Mutating a helical minibinder against 7,8-dihydroneopterin aldolase

The starting design was a 72-residue, three-helix minibinder set against a patch of helix, strand and loop on 7,8-dihydroneopterin aldolase from an unclassified Candidatus Eisenbacteria organism. All structures and binding effects here were computed, not measured.

Target sequence: MATVRLEGLSVFGHHGARPYEKEAGQRLEVDLELEPVDNRAEASDRLADAVDYDHLYRTVREVVEGRSYHLLEALAASTAEAILERFRVRRVKVRIAKQNLGWTTGGRAVIEVVRERPA

Starting binder: NEEENLSEEQYEIAFDQAKSFVRFRRKKLGGVSEEEFFEELMKRARKLASYFSDKDKRIFIRLVVKAFEELQ

Predicted complex (target, then binder):
């Protein structure tokens, strides 16, 4: 069964507990790994049976741009739940990285959340 | 030149943040003169950057000025 990955999504949001994160915002890198509920797309070769990458990207943007979260864990969890709700996937991994912990240090904070549909 | 230590990507990220900050302050400080806005903008920028390294603070302040000028 194929794993669907959408990597390197650049989104901008005002998430975080620090005042500058709320006021200035920041770019976040989002990576997704999805496991479809079945192998229908593999068997049918039909676009309608596959994960729509554009719709997936728009879903991520809606969550990131829809409100401010204090914690990236909460943002990641909300993104994962939105994907499970809207797409035919049984498991989703959401990785969110912020790139400037001390602005020029080059360090990153990475939050990763996994959510699964009940069996 | 402090900005020369930033990659092109780091600079774009930093400048996007500076522009977003200026826009955020515009929402907060309606009904003031451009001079008053700039004074308050820079006061807030220095406060937000107070725990940055000296280098990062100077870069942020410079980028906020550039962002203010671009978004006028």
């Amino acid at each position: 069964m194929a794993t669907v990955r959408l990597e390197g999504l650049s989104v901008f949001g005002h998430h975080g507990a620090r005042p500058y994160e709320k006021e200035a915002g920041q770019r976040l890198e989002v990576d997704l790994e999805l496991e479809p509920v079945d192998n229908r797309a593999e068997a049918s070769d039909r676009l309608a049976d596959a994960v729509d990458y554009d719709h997936l990207y728009r879903t991520v943007r809606e969550v990131v741009e829809g409100r401010s979260y204090h914690l990236l864990e909460a943002l990641a969890a909300s993104t994962a739940e939105a994907i499970l709700e809207r797409f035919r996937v049984r498991r989703v991994k959401v990785r969110i990285a912020k790139q400037n912990l001390g602005w020029t240090t080059g360090g990153r904070a990475v939050i990763e959340v996994v959510r699964e549909r009940p069996a | 030149n402090e900005e020369e230590n930033l990659s092109e990507e780091q600079y774009e990220i930093a400048f996007d943040q500076a522009k977003s900050f200026v826009r955020f302050r515009r929402k907060k400080l309606g009904g003031v003169s451009e001079e008053e806005f700039f004074e308050e903008l820079m006061k807030r920028a220095r406060k937000l950057a107070s725990y940055f390294s000296d280098k990062d603070k100077r870069i942020f302040i410079r980028l906020v000025v550039k962002a203010f000028e671009e978004l006028q």

Binder helix 1 lay across target F12, H14 and the stretch from E23 to R27. Helix 2 met target P19, Y20 and E23, while helix 3 joined helix 1 around target W103. All mutations were in the binder, each candidate being built from and compared with the incumbent, the best design up to that point.

1. E9M+R44Q changed a glutamate that grazed target Q99 and an arginine salt-bridged to target E23. The candidate ranked lower and could not be placed reliably. Losing the charge pair was a plausible cause, though neither mutation was tested alone.

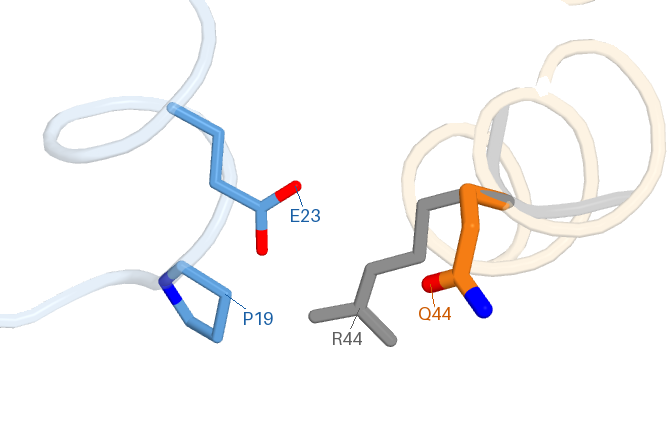
R44Q overlaid on the earlier pose near target P19 and E23, with the old side chain gray, the new one orange and target residues blue. The close-ups each come from a single predicted structure, whose polar contacts are dashed; the text follows the consensus of the predictions, so the two can differ.

2. F60Y added a hydroxyl to a helix 3 ring resting against target W103. It was predicted to be harmful. No dependable pose emerged, but the polar group may have been costly to bury beside the tryptophan.

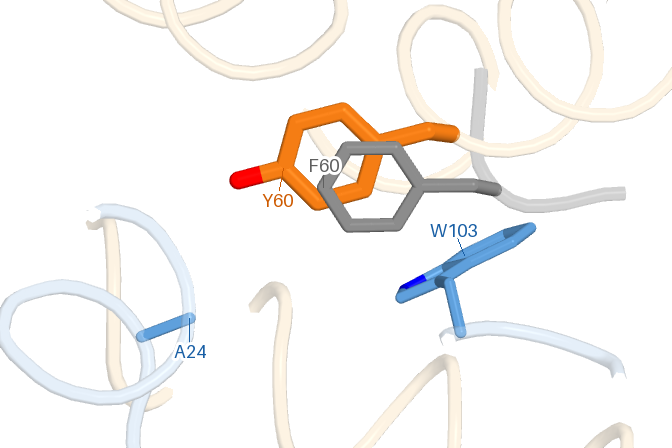
F60Y with target A24 and W103.

3. Q17F+S53P replaced a helix 1 glutamine that touched target Q26 and hydrogen-bonded to target W103 and the G25 backbone, plus a loop serine with no regular partner. By the model, this candidate was less likely to bind. Its placement was uncertain; phenylalanine's nonpolar bulk or proline's rigidity could have been responsible.

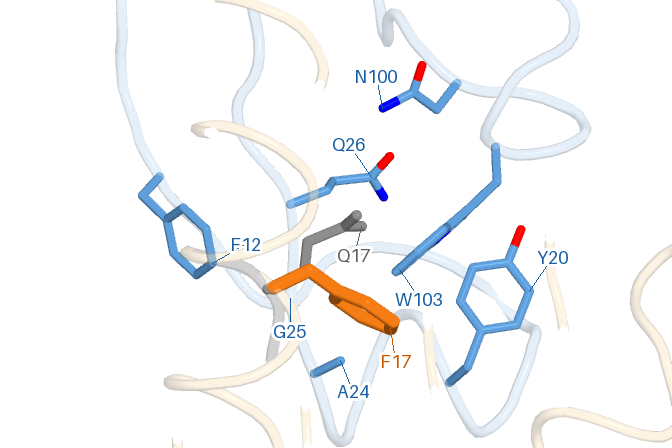
Q17F overlaid on the earlier pose, among target residues including G25, Q26 and W103.

4. S20A altered a helix 1 serine that sat against target F12 and hydrogen-bonded to target H14 and the A24 backbone. It ranked lower, with no trustworthy pose. Alanine lacks only the hydroxyl, which suggested that those hydrogen bonds mattered.

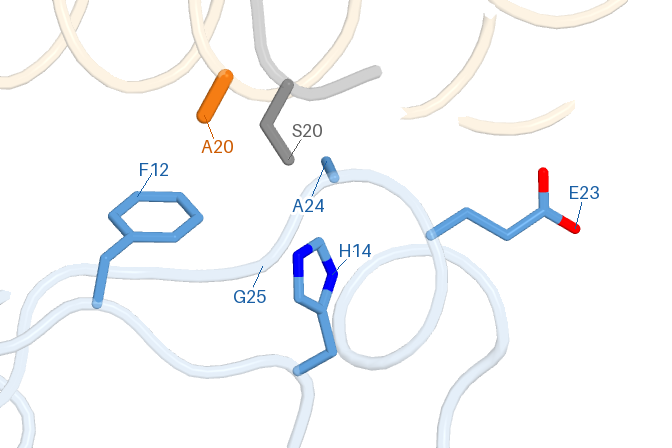
S20A near target F12, H14 and A24.

5. L48P swapped out the helix 2 leucine covering target P19, Y20 and E23. The mutation was predicted to be harmful, and the binding geometry was unresolved. Proline probably disturbed the helix as well as removing hydrophobic surface.

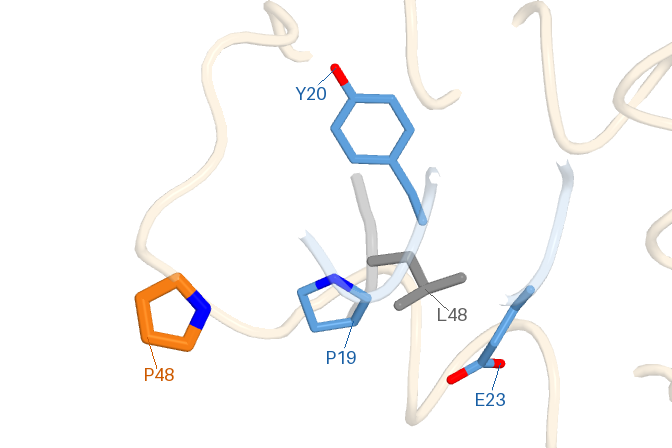
L48P overlaid on the earlier pose beside target P19, Y20 and E23.

6. Q17S shortened the glutamine that contacted target G25, Q26 and W103. This candidate ranked far higher and became the incumbent. Serine kept only the hydrogen bond to the target G25 backbone, while binder D16 gained packing against target F12 and binder Y51 against target R18. A smaller polar residue perhaps let the surrounding surfaces fit together better.

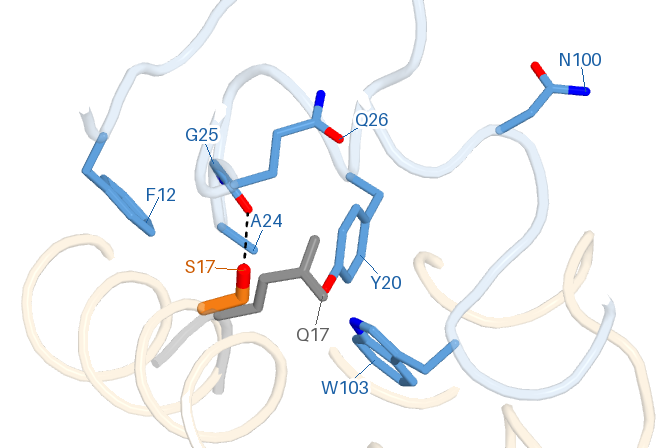
Q17S among target residues including G25, Q26 and W103.

7. L48V+D56P changed the leucine over target P19, Y20 and E23, and a helix 3 aspartate that lay along target G102 to T104 and hydrogen-bonded to target W103, T104 and T105. The pair ranked lower. Valine no longer reached target E23, proline touched only target W103, and binder Q10, F52 and F60 lost their contacts with that tryptophan. The missing hydrogen bonds were a likely cause, although the shorter valine may have contributed.

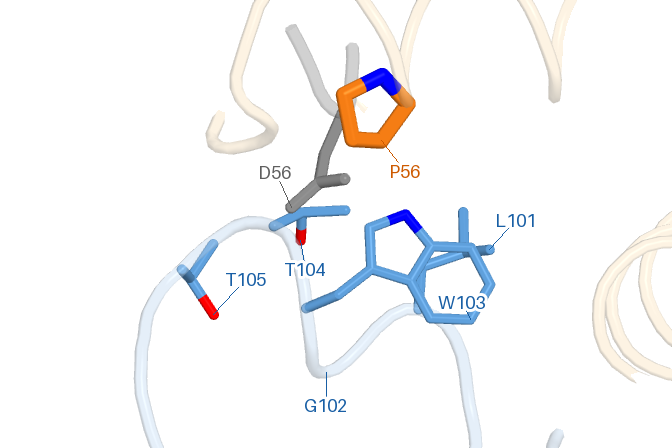
D56P beside the target loop from L101 to T105.

8. R44N+S53Y replaced the arginine paired with target E23 and a serine that now brushed target T104 and T105. Binding became far less likely, by the model, and no pose was convincing. Both candidates lacking R44 had fared poorly, pointing to its salt bridge, but tyrosine might also have crowded the target loop.

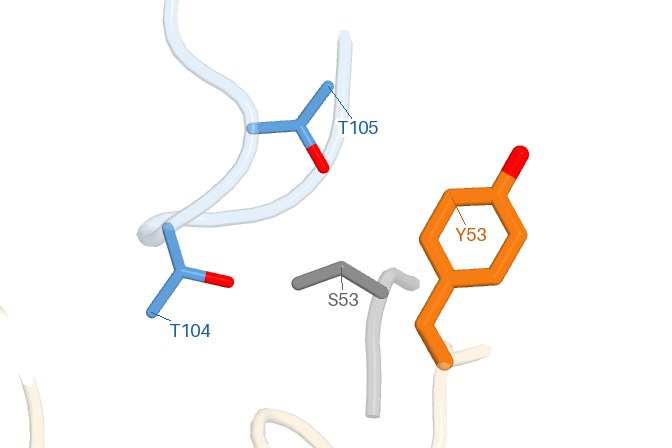
S53Y with target T104 and T105.

9. I13L+F21L altered two helix 1 residues, the first touching target R27 and the second target E23 and A24. The pair was predicted to be harmless but was not kept. Both leucines preserved those contacts, apparently serving as adequate hydrophobic substitutes. Elsewhere, binder L6 gained contact with target W103 as binder I59 lost it, and binder F52 left target L101.

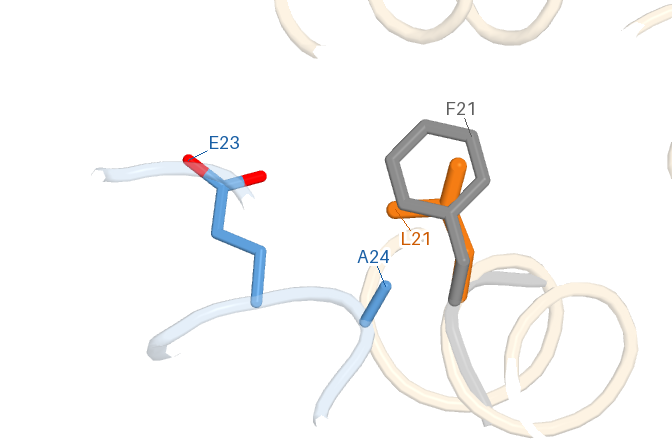
F21L with target E23 and A24.

10. E12Y replaced a helix 1 glutamate with no persistent target contact. It ranked lower. Tyrosine found no partner either, while binder Q10, F52 and D56 lost contacts with target W103, L101 and G102, respectively. How the mutation affected that loop was unclear.

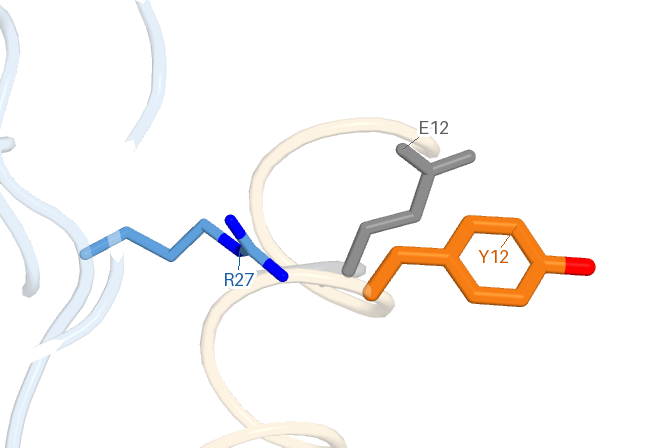
E12Y with target R27.

11. S20I+F21V changed the serine hydrogen-bonded to target H14 and A24, and the phenylalanine against target E23 and A24. Together they were predicted to be harmful. Isoleucine touched target F12 and A24 without hydrogen bonds, valine reached only target A24, and other losses included the salt bridge from binder R25 to target E23. This fitted a need for the serine hydroxyl, though valine's share was unknown.

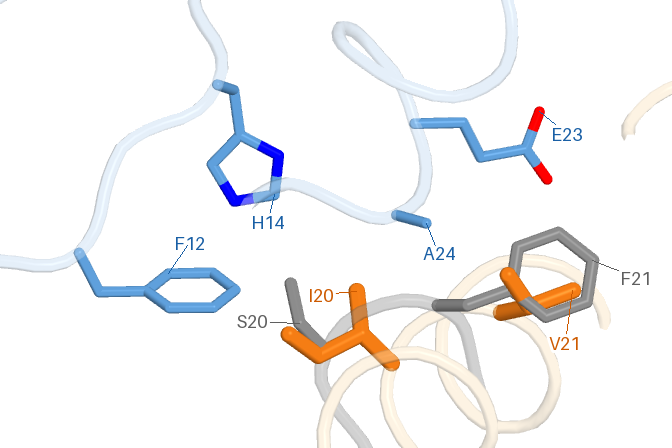
S20I+F21V with target F12, H14, E23 and A24.

12. R25Q neutralized the helix 1 arginine salt-bridged to target E23. The candidate ranked far lower. Glutamine still hydrogen-bonded to that glutamate, but binder R44 lost its salt bridge too. The carboxylate seemed to favor two positive partners, and a neutral donor was a poor substitute.

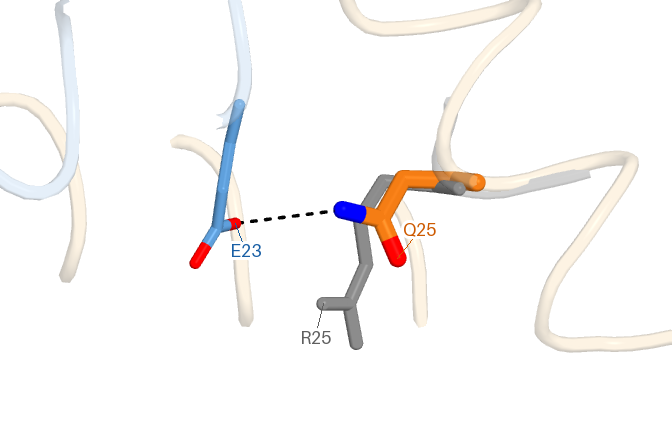
R25Q with target E23.

13. A49T+R62S changed residues in helices 2 and 3, neither in regular contact with the target. The combination was predicted to be helpful, and both mutations were carried forward. Threonine now met target Y20, serine remained unpartnered, and binder F52 lost target L101. Added packing against the tyrosine could explain the gain, but an indirect effect of R62S was also possible.

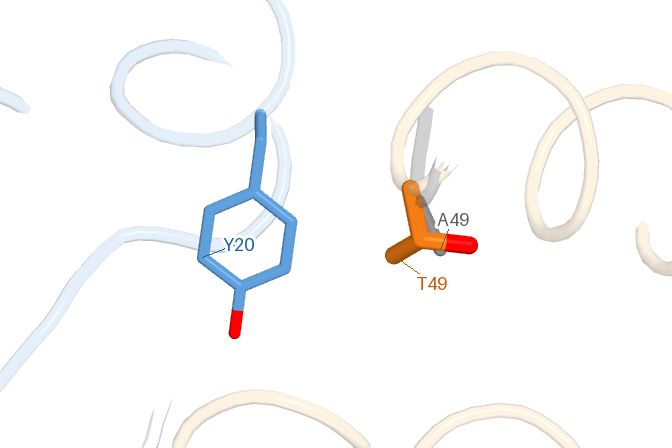
A49T with target Y20.

14. I13D put an acid in place of the isoleucine lying against target R27. It ranked higher and became the incumbent. Aspartate kept that contact, binder Y51 gained target Y20, and binder F52 regained target L101. Negative charge probably suited the neighboring arginine, although no new salt bridge appeared.

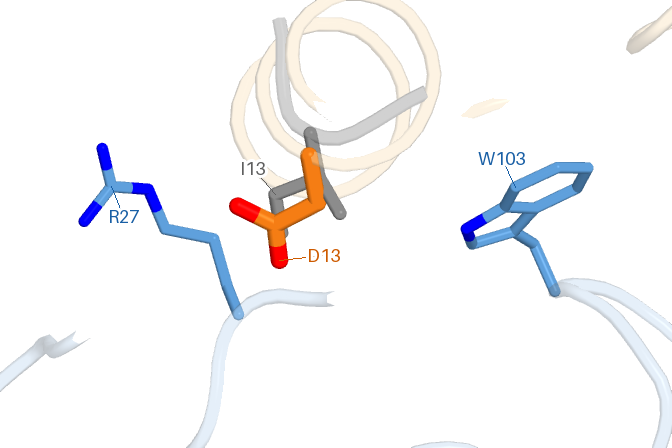
I13D with target R27 and W103.

15. F15K+D16E changed a helix 1 phenylalanine without a stable target partner and the aspartate that touched target F12 and salt-bridged to target R27. The ranking hardly moved, so the incumbent stayed. Glutamate retained both interactions and added packing against the arginine, while lysine did not engage the target. Keeping the acid was apparently enough.

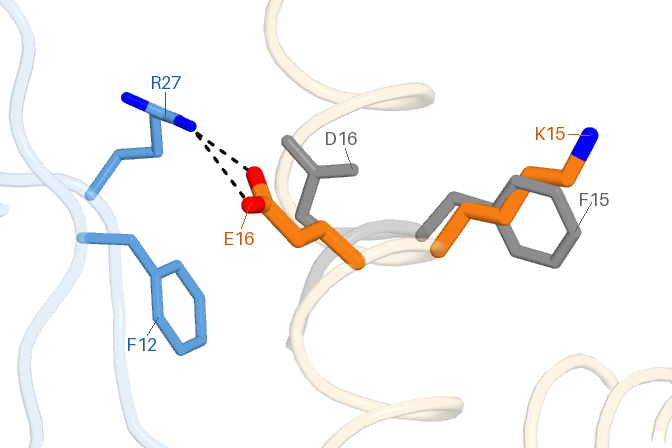
F15K+D16E with target F12 and R27.

16. D56S shortened the aspartate that lay along target G102 to T104 and hydrogen-bonded to target W103 and T104. By the model, the candidate was less likely to bind. Serine merely touched the tryptophan, and binder Q10, Y51 and F60 lost contacts with target W103, L101 and A24, respectively. Like proline earlier, it seemed unable to replace a carboxylate holding the loop.

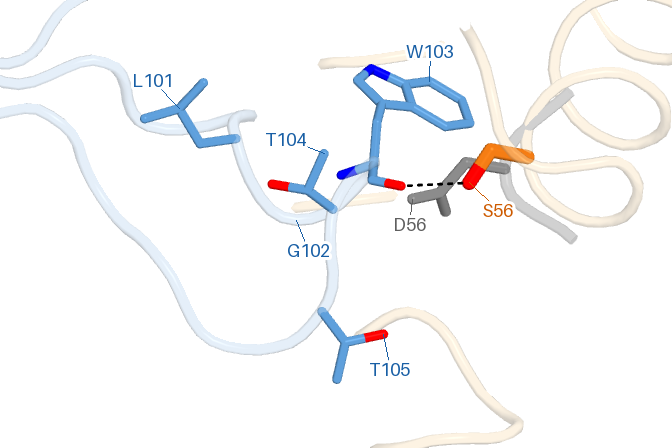
D56S beside the target loop from L101 to T105.

17. F52I replaced the binder loop phenylalanine spanning target Y20, L101, G102 and W103. It was predicted to be harmful. Isoleucine made no lasting contact, and binder Y51 lost target L101, suggesting that the ring's reach and flat shape mattered beyond hydrophobicity.

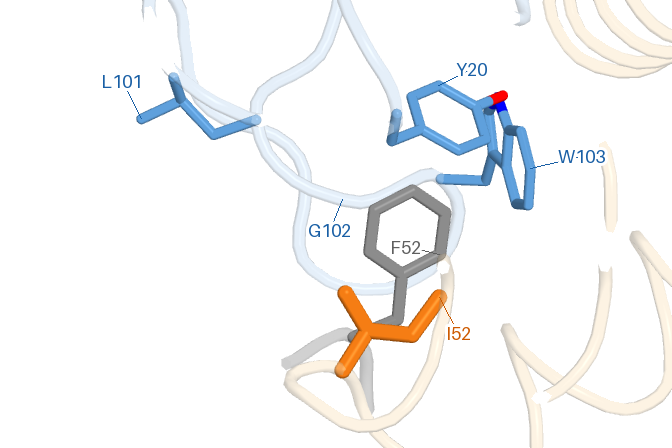
F52I with target Y20, L101, G102 and W103.

18. D16E, now alone, lengthened the acid contacting target F12 and R27. It ranked about level with the incumbent and was not adopted. The packing and salt bridge survived, although binder F52 lost target L101. Either acid length seemed to fit.

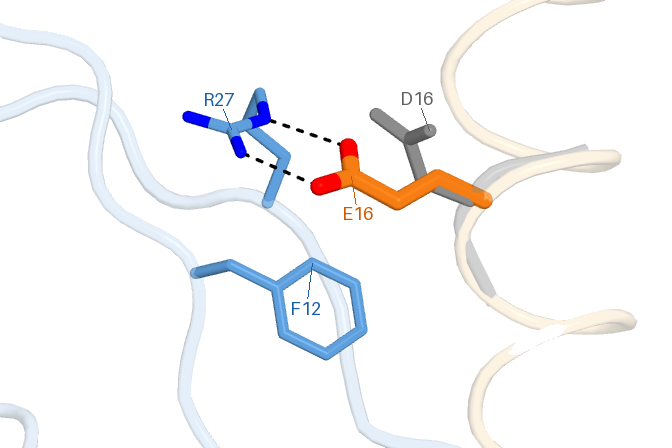
D16E with target F12 and R27.

19. E40L replaced a helix 2 glutamate that had no consistent target contact. It was predicted to be harmless, leaving the incumbent in place. Binder D56 gained a hydrogen bond to target T105, but leucine itself stayed off the interface, which probably explained the lack of effect.

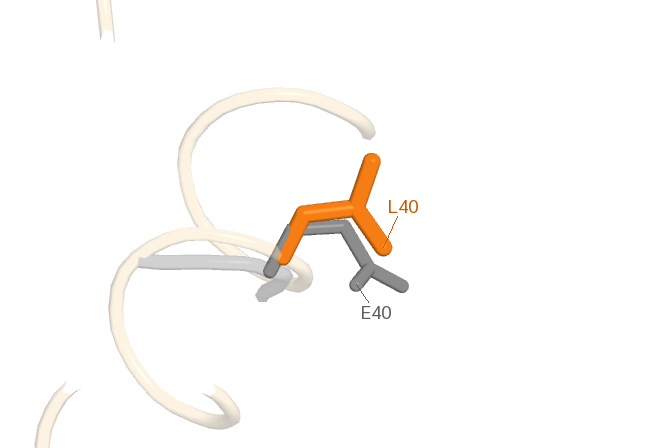
E40L, with no target residue near enough to draw.

The best design overall carried I13D+Q17S+A49T+R62S. It ranked far higher than the start and had a confidently predicted interface.

Final binder: NEEENLSEEQYEDAFDSAKSFVRFRRKKLGGVSEEEFFEELMKRARKLTSYFSDKDKRIFISLVVKAFEELQ

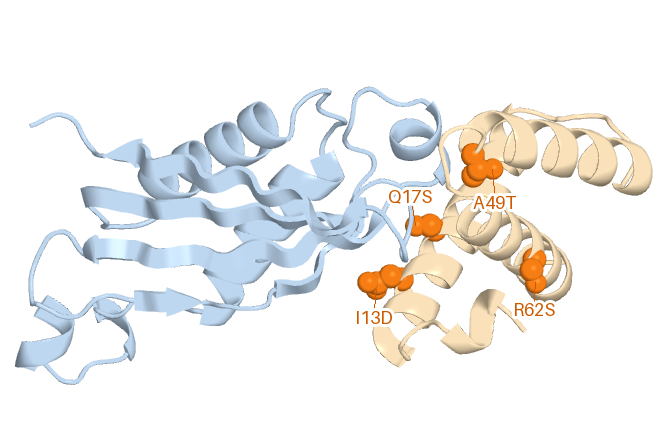
The final complex, with the target pale blue, the binder pale orange and side chains differing from the start as orange spheres.

On binder helix 1, the predictions favored small hydrogen-bonding side chains: S17 against the target G25 backbone, and S20 against target H14 and A24. They also favored complementary charges, with acids at binder positions 13 and 16 near target R27, and arginines at 25 and probably 44 around target E23.

At the target's W103 loop, the modelled preferences were aspartate at binder position 56 and phenylalanines at 52 and 60. Binder L48 and T49 covered target Y20, though threonine's benefit was never isolated. The changes to avoid, by the model, were prolines at helical contact positions, neutralizing the partners of target E23, removing the polar groups at binder positions 20 or 56, losing the ring at 52, and tyrosine at 60 or, for unclear reasons, at 12.